Scientist: How does a small helical binder grip a surface where greasy strand residues lie among acidic and basic side chains? It has to cover the first kind without leaving the others short of water or partners. The target is an IrrE N-terminal-like domain-containing protein from Weissella.

Target sequence: MDFSELEERIDTQINAAGIGMVYEELEPYDPDIVFIREGKHPLIVINALSATGIPVVARKAHELSHVLDGDGSARSYTFSIGFKNSAERIANRGMVWRLAKIIYEDIPLENRNYYDFMNWFNLPSDFEAIVEESVRHA

Starting minibinder, 67 residues: NRMTREQKEDVVESQEAEKEAHRIFLRDVAEGRIENTPETQEEVEYREELIDAIENLIATVRARLAQ

This is the structural model for those sequences.
């Protein structure tokens, strides 16, 4: 799937939220991060060399969702694909929702396949329930 | 865009603070101030993984500051 238009739409949302974004060539398994500091705009740092296999647009949407959907209790978040922490569960749901809303905005329900969504973004099976829900209701 | 020197310093500072917050949580569970239910044990494992990732990231960013 060509993600360039999807990424433009996500980048637009990041900019509209007043969030700074930088790319850095970190080590392959170093995480992306977002940090929220008092008196400064939030900053997303994307690892340009990420070896996680998750497309950059999904990782951006995840960090964006920490800023938009989070309860504001943490000063920084390190990207994690897991569901073991409530902040990550919220960000993972927001990521899937934001991507699905863009992808399926003009696609009728009968033409939606949530397994395709999981494959496009290389999402582990832990995501199945939230992806099915989000793709159905987008 | 790449991180400026100031942004790299901010990342190290914020990540050190995040790591300390995780360590405090882990200590509170270990010392019984937080009940260690199955849900809390999942949180413990997650925070242990995060501490390792944060230490690696800090090392990476510090190496870049030294260049």
């Amino acid at each position: 799937m060509d993600f360039s238009e999807l990424e433009e739409r996500i980048d637009t949302q990041i900019n509209a939220a007043g969030i700074g974004m930088v790319y850095e060539e970190l080590e392959p398994y170093d995480p992306d991060i977002v940090f929220i500091r008092e008196g400064k705009h939030p900053l997303i740092v994307i690892n340009a060399l990420s070896a996680t296999g998750i497309p950059v647009v999904a990782r951006k949407a995840h960090e964006l969702s920490h800023v938009l959907d989070g309860d504001g209790s943490a000063r920084s978040y390190t990207f994690s694909i897991g569901f073991k922490n409530s902040a990550e569960r919220i960000a993972n749901r927001g990521m899937v929702w934001r991507l699905a809303k863009i992808i399926y905005e003009d696609i009728p329900l009968e033409n939606r396949n949530y397994y395709d969504f999981m494959n496009w973004f290389n999402l582990p099976s832990d995501f199945e329930a939230i992806v099915e829900e989000s793709v159905r209701h987008a | 865009n790449r991180m400026t020197r100031e942004q790299k310093e901010d990342v190290v500072e914020s990540q050190e603070a995040e790591k300390e917050a995780h360590r405090i949580f882990l200590r509170d569970v270990a010392e019984g101030r937080i009940e260690n239910t199955p849900e809390t044990q999942e949180e413990v494992e997650y925070r242990e993984e995060l501490i390792d990732a944060i230490e690696n990231l800090i090392a990476t960013v510090r190496a870049r500051l030294a260049q």

Colleague: The structures and every rise or fall in binding are computed, with no measurement to confirm them. Each candidate carries replacements in the binder and is compared with the best design so far, the incumbent.

Scientist: What happens with N1→L in the opening loop and Q7→F in helix 1?

Colleague: Computed binding goes down. N1 makes a backbone hydrogen bond with target Y23, and Q7 rests against target L43. Both replacements are more hydrophobic, but the candidate cannot be placed reliably, so contacts don't reveal which is responsible.

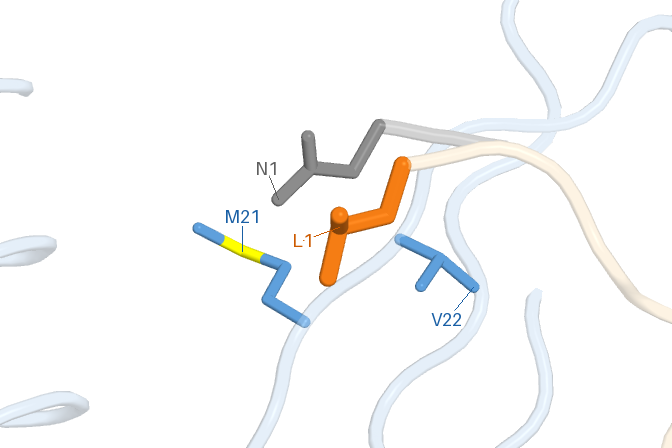
N1→L near target M21 and V22, with the old side chain gray, the new one orange and target residues blue. Each close-up shows one of several predicted models, with close polar atoms joined by dashes; the text counts only contacts that most of the models share.

Scientist: And N1→P and M3→I, with E42→R in helix 2?

Colleague: The predicted effect is strongly negative. M3 lies against target E24 and V45, its backbone bonding to the glutamate, while E42 only grazes target K84. Proline and branched isoleucine might constrain the loop that bonds to target Y23 and E24, but no dependable pose emerges to check that.

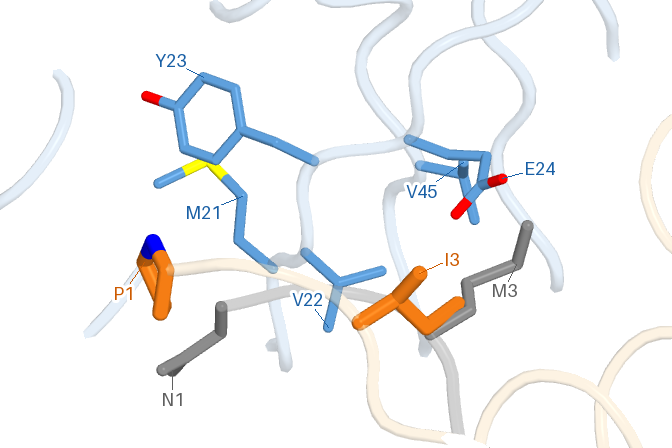
M3→I and N1→P beside target M21, V22, Y23, E24 and V45.

Scientist: What does N56→E do in helix 2?

Colleague: It lowers computed binding. Neutral N56 just brushes target D30, whereas glutamate brings a negative charge close to that aspartate. Repulsion is the likely cost.

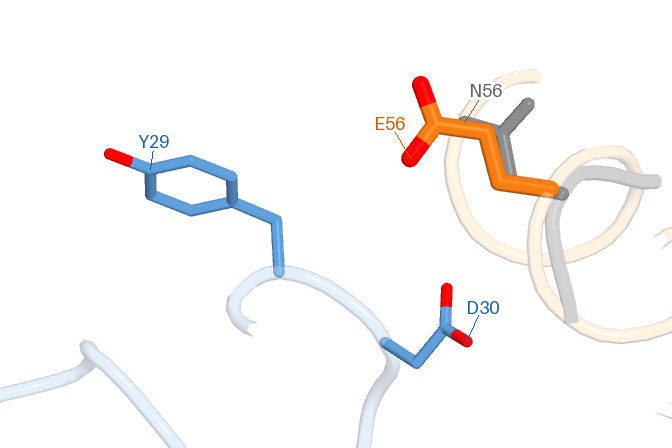
N56→E with target Y29 and D30.

Scientist: How about Y46→M, in the same helix?

Colleague: Predicted binding is about level, so the incumbent stays. Y46 touches target S80, K84, N85 and E88, hydrogen-bonding to the last. Methionine keeps only target N85, and some packing by binder V11 and E43 also goes. The ring apparently contributes less than its contacts suggest.

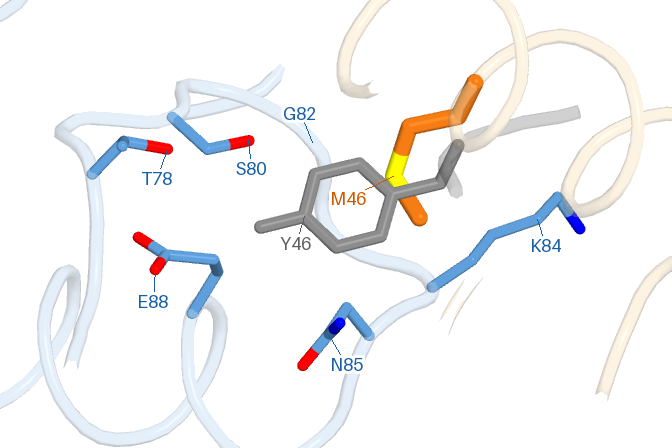
Y46→M among target T78, S80, G82, K84, N85 and E88.

Scientist: And R2→K in the opening loop?

Colleague: Computed binding hardly moves, and arginine is retained. Its salt bridge with target E24 gives way to glancing lysine contacts with target V22, Y23 and E24. That bridge seems dispensable, at least while the positive charge remains.

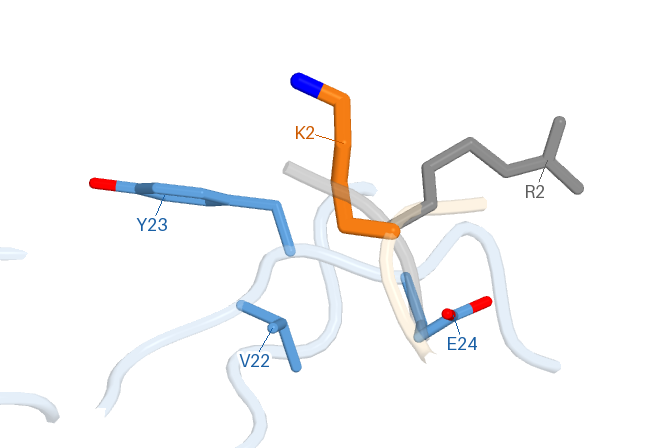
R2→K alongside target V22, Y23 and E24.

Scientist: What about N1→S with E43→R in helix 2?

Colleague: Computed binding drops sharply. In the incumbent, N1 bonds to target Y23, and binder E43 touches and hydrogen-bonds to target N85. Reversing the charge could disturb that second patch, but the candidate has no trustworthy pose, and the replacements aren't separated.

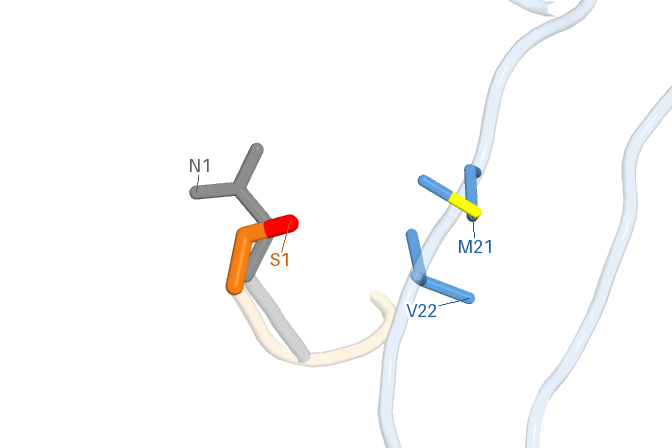
N1→S near target M21 and V22.

Scientist: Suppose helix 2 takes E43→Y, Y46→N and L57→R together?

Colleague: The predicted effect is large and negative. Binder E43 and Y46 meet the target loop around N85, while L57 covers target D30, P31 and I33. Arginine may be hard to accommodate on that partly nonpolar patch, though with the new placement uncertain, no single replacement can be blamed.

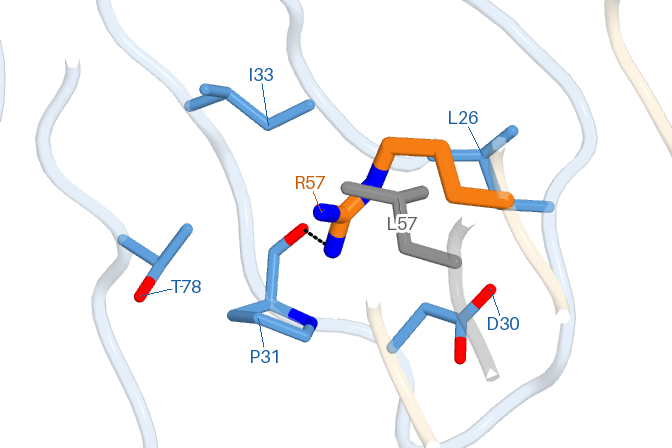
L57→R with target L26, D30, P31, I33 and T78.

Scientist: What does Q7→E do?

Colleague: Computed binding goes up, and this candidate becomes the incumbent. Glutamate leans on target L43 just as glutamine does, while binder E43 loses its packing against target N85. An acid might suit the region around target R37, but no new contact explains the gain.

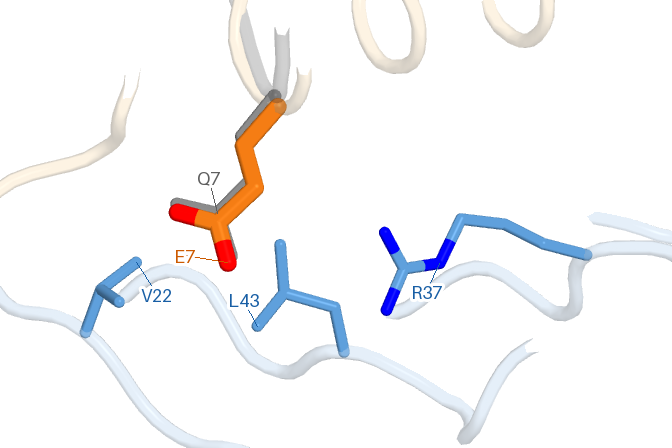
Q7→E beside target V22, R37 and L43.

Scientist: And M3→V in the loop, K8→L in helix 1 and T60→V in helix 2?

Colleague: Together they send computed binding far down. M3 contacts target V22, E24 and V45, K8 has no regular partner, and T60 touches target L26 while hydrogen-bonding to target D30. Valine has neither methionine's reach nor threonine's hydroxyl. Either could matter, but the modelled complex is too uncertain to say.

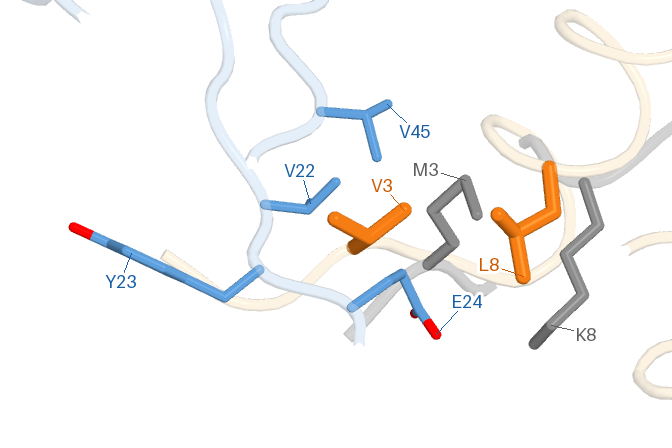
M3→V and K8→L laid onto the earlier design's pose, with target V22, Y23, E24 and V45.

Scientist: What comes of N1→S and E42→R, with F25→Y in helix 1?

Colleague: The predicted effect is positive, and all three carry forward. S1 only skims target Y23, where N1 has a backbone bond. Binder position 25 still lacks a steady partner, and position 42 still grazes target K84. Elsewhere, binder E43 regains packing against target N85, and Y46 gains a hydrogen bond to target E88 while leaving target S80. Credit can't be assigned, but N1→S and E42→R are evidently tolerated here, despite appearing in earlier losing combinations.

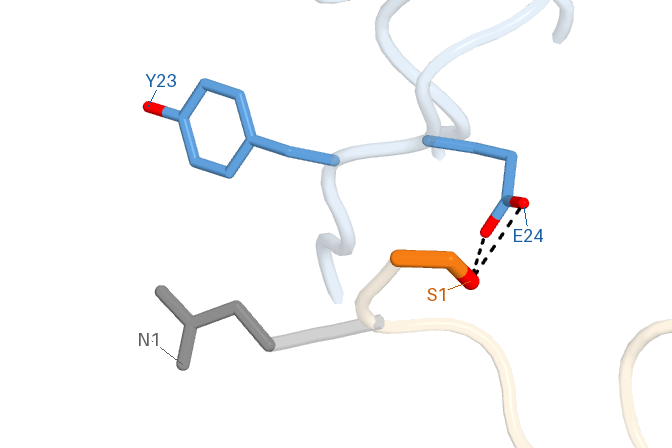
N1→S near target Y23 and E24, with the old binder laid onto the new pose.

Scientist: What about T60→V alone?

Colleague: Computed binding falls steeply. Valine is similar in size and keeps the contact with target L26, but cannot hydrogen-bond to target D30. The binder shifts, and although N56 picks up that aspartate, M3 loses its bond to target E24 and its contact with target V45, and E6 loses its salt bridge to target K40. The hydroxyl may help position the whole binder.

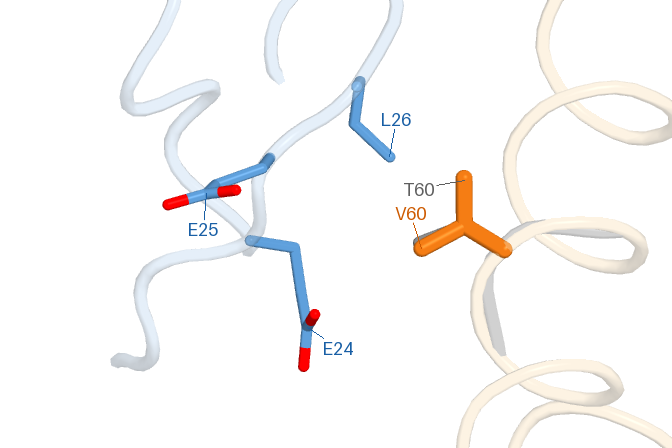
T60→V near target E24, E25 and L26, with the old binder laid onto the new pose.

Scientist: And Y46→E with E48→D, both in helix 2?

Colleague: Computed binding rises, making this the incumbent. Tyrosine's contacts with target K84, N85 and E88 give way to glutamate lying against target F83 and hydrogen-bonding to the backbone of target K84. A carboxylate is a good acceptor for a loop's backbone NH, which may help. Binder E18 and L50 gain contacts, while E43 and E49 lose polar ones. Position 48 has no lasting contact either way, but its share isn't isolated.

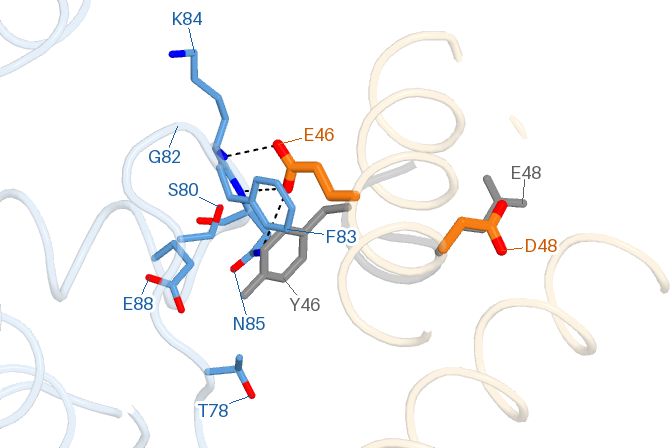
Y46→E and E48→D with target T78, S80, G82, F83, K84, N85 and E88.

Scientist: How does T60→V fare on this incumbent?

Colleague: Its predicted effect is strongly negative again. The hydrogen bond to target D30 is traded for packing against target L26. Binder E7 gains bonds to target R37 and H41, but S1 and M3 lose the backbone bonds they make to target Y23 and E24 in this incumbent. Removing the hydroxyl again seems to unsettle the opening loop.

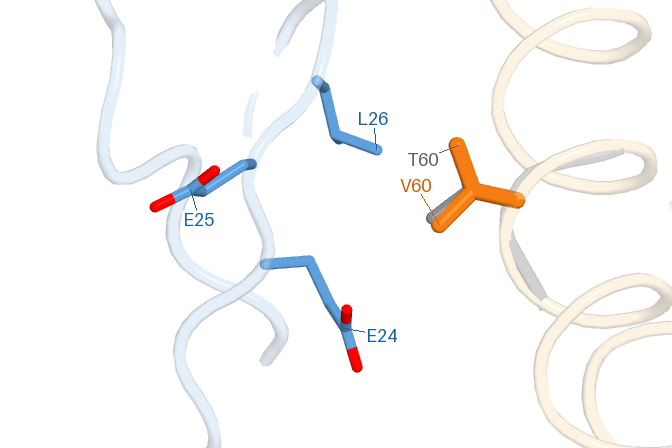
T60→V beside target E24, E25 and L26, with the old binder overlaid on the new pose.

Scientist: What does E55→R do in helix 2?

Colleague: It raises computed binding and is kept. Neither side chain touches the target consistently. Binder E13 gains a salt bridge with target R75, and S14 moves from target F35 to that arginine, while M3 and E18 lose some packing. The benefit looks indirect, perhaps through the binder's overall charge.

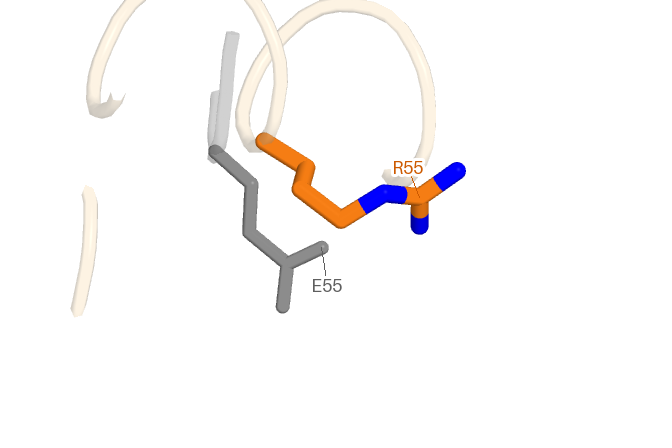
E55→R, with no target residue close enough to draw.

Scientist: And E9→D in helix 1?

Colleague: The predicted effect is positive, so aspartate joins the incumbent. It shortens the side chain but keeps the charge, and neither residue has a steady target partner. The pose shifts: binder M3, D10 and S14 gain packing against target V22, K40 and F35 respectively, while M3 leaves target V45, E7 leaves target L43 and E6 loses its salt bridge. These exchanges don't clearly explain the gain.

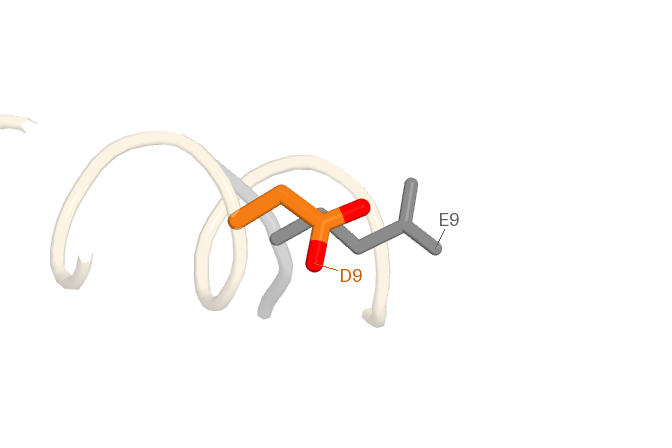
E9→D with the old binder laid onto the new pose and no target residue near enough to draw.

Scientist: What happens with E43→K?

Colleague: Computed binding goes down a long way. Binder E43 now forms a salt bridge with target R75, whereas lysine finds no stable partner. Along helix 2, R47, L50 and A53 lose their packing against target R75, T78 and I33, despite gains in helix 1. Reversing the charge probably loosens this stretch.

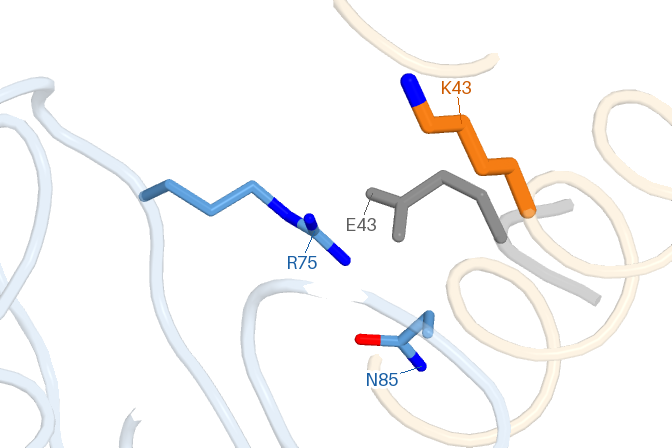
E43→K with target R75 and N85.

Scientist: Which design comes out best overall?

Colleague: The one carrying N1→S, Q7→E, E9→D, F25→Y, E42→R, Y46→E, E48→D and E55→R. Its computed binding is far above the starting design's, and its interface is confidently predicted.

Its sequence: SRMTREEKDDVVESQEAEKEAHRIYLRDVAEGRIENTPETQREVEERDELIDAIRNLIATVRARLAQ

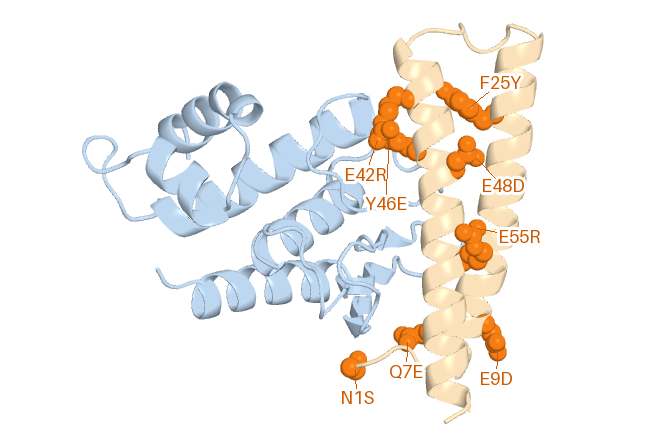
The whole final complex, with the target pale blue, the binder pale orange and side chains that differ from the start as orange spheres.

Scientist: So what does this target want from a binder?

Colleague: The predictions favor a nonpolar core with polar anchors around it. Binder V11, A53, I54 and L57 together cover target L26, P31, I33, F35 and V45, while L50 lies along target S76 to T78. The backbones of binder S1 and M3 bond to target Y23 and E24. Binder acids D10, E39 and E43 pair with target K40, R89 and R75, and binder R64 pairs with target E24. Most of these roles rest on modelled contacts alone.

Single replacements argue most strongly for keeping glutamate at binder position 43 and threonine at 60, although the final pose shows T60 against target L26 without its earlier hydrogen bond. Glutamate is favored at 7, and position 46 needs no aromatic ring. Binder D9 and R55 show that positions without steady contacts can count too. The predictions disfavor a positive charge at 43, valine at 60, and an acid at 56 beside target D30.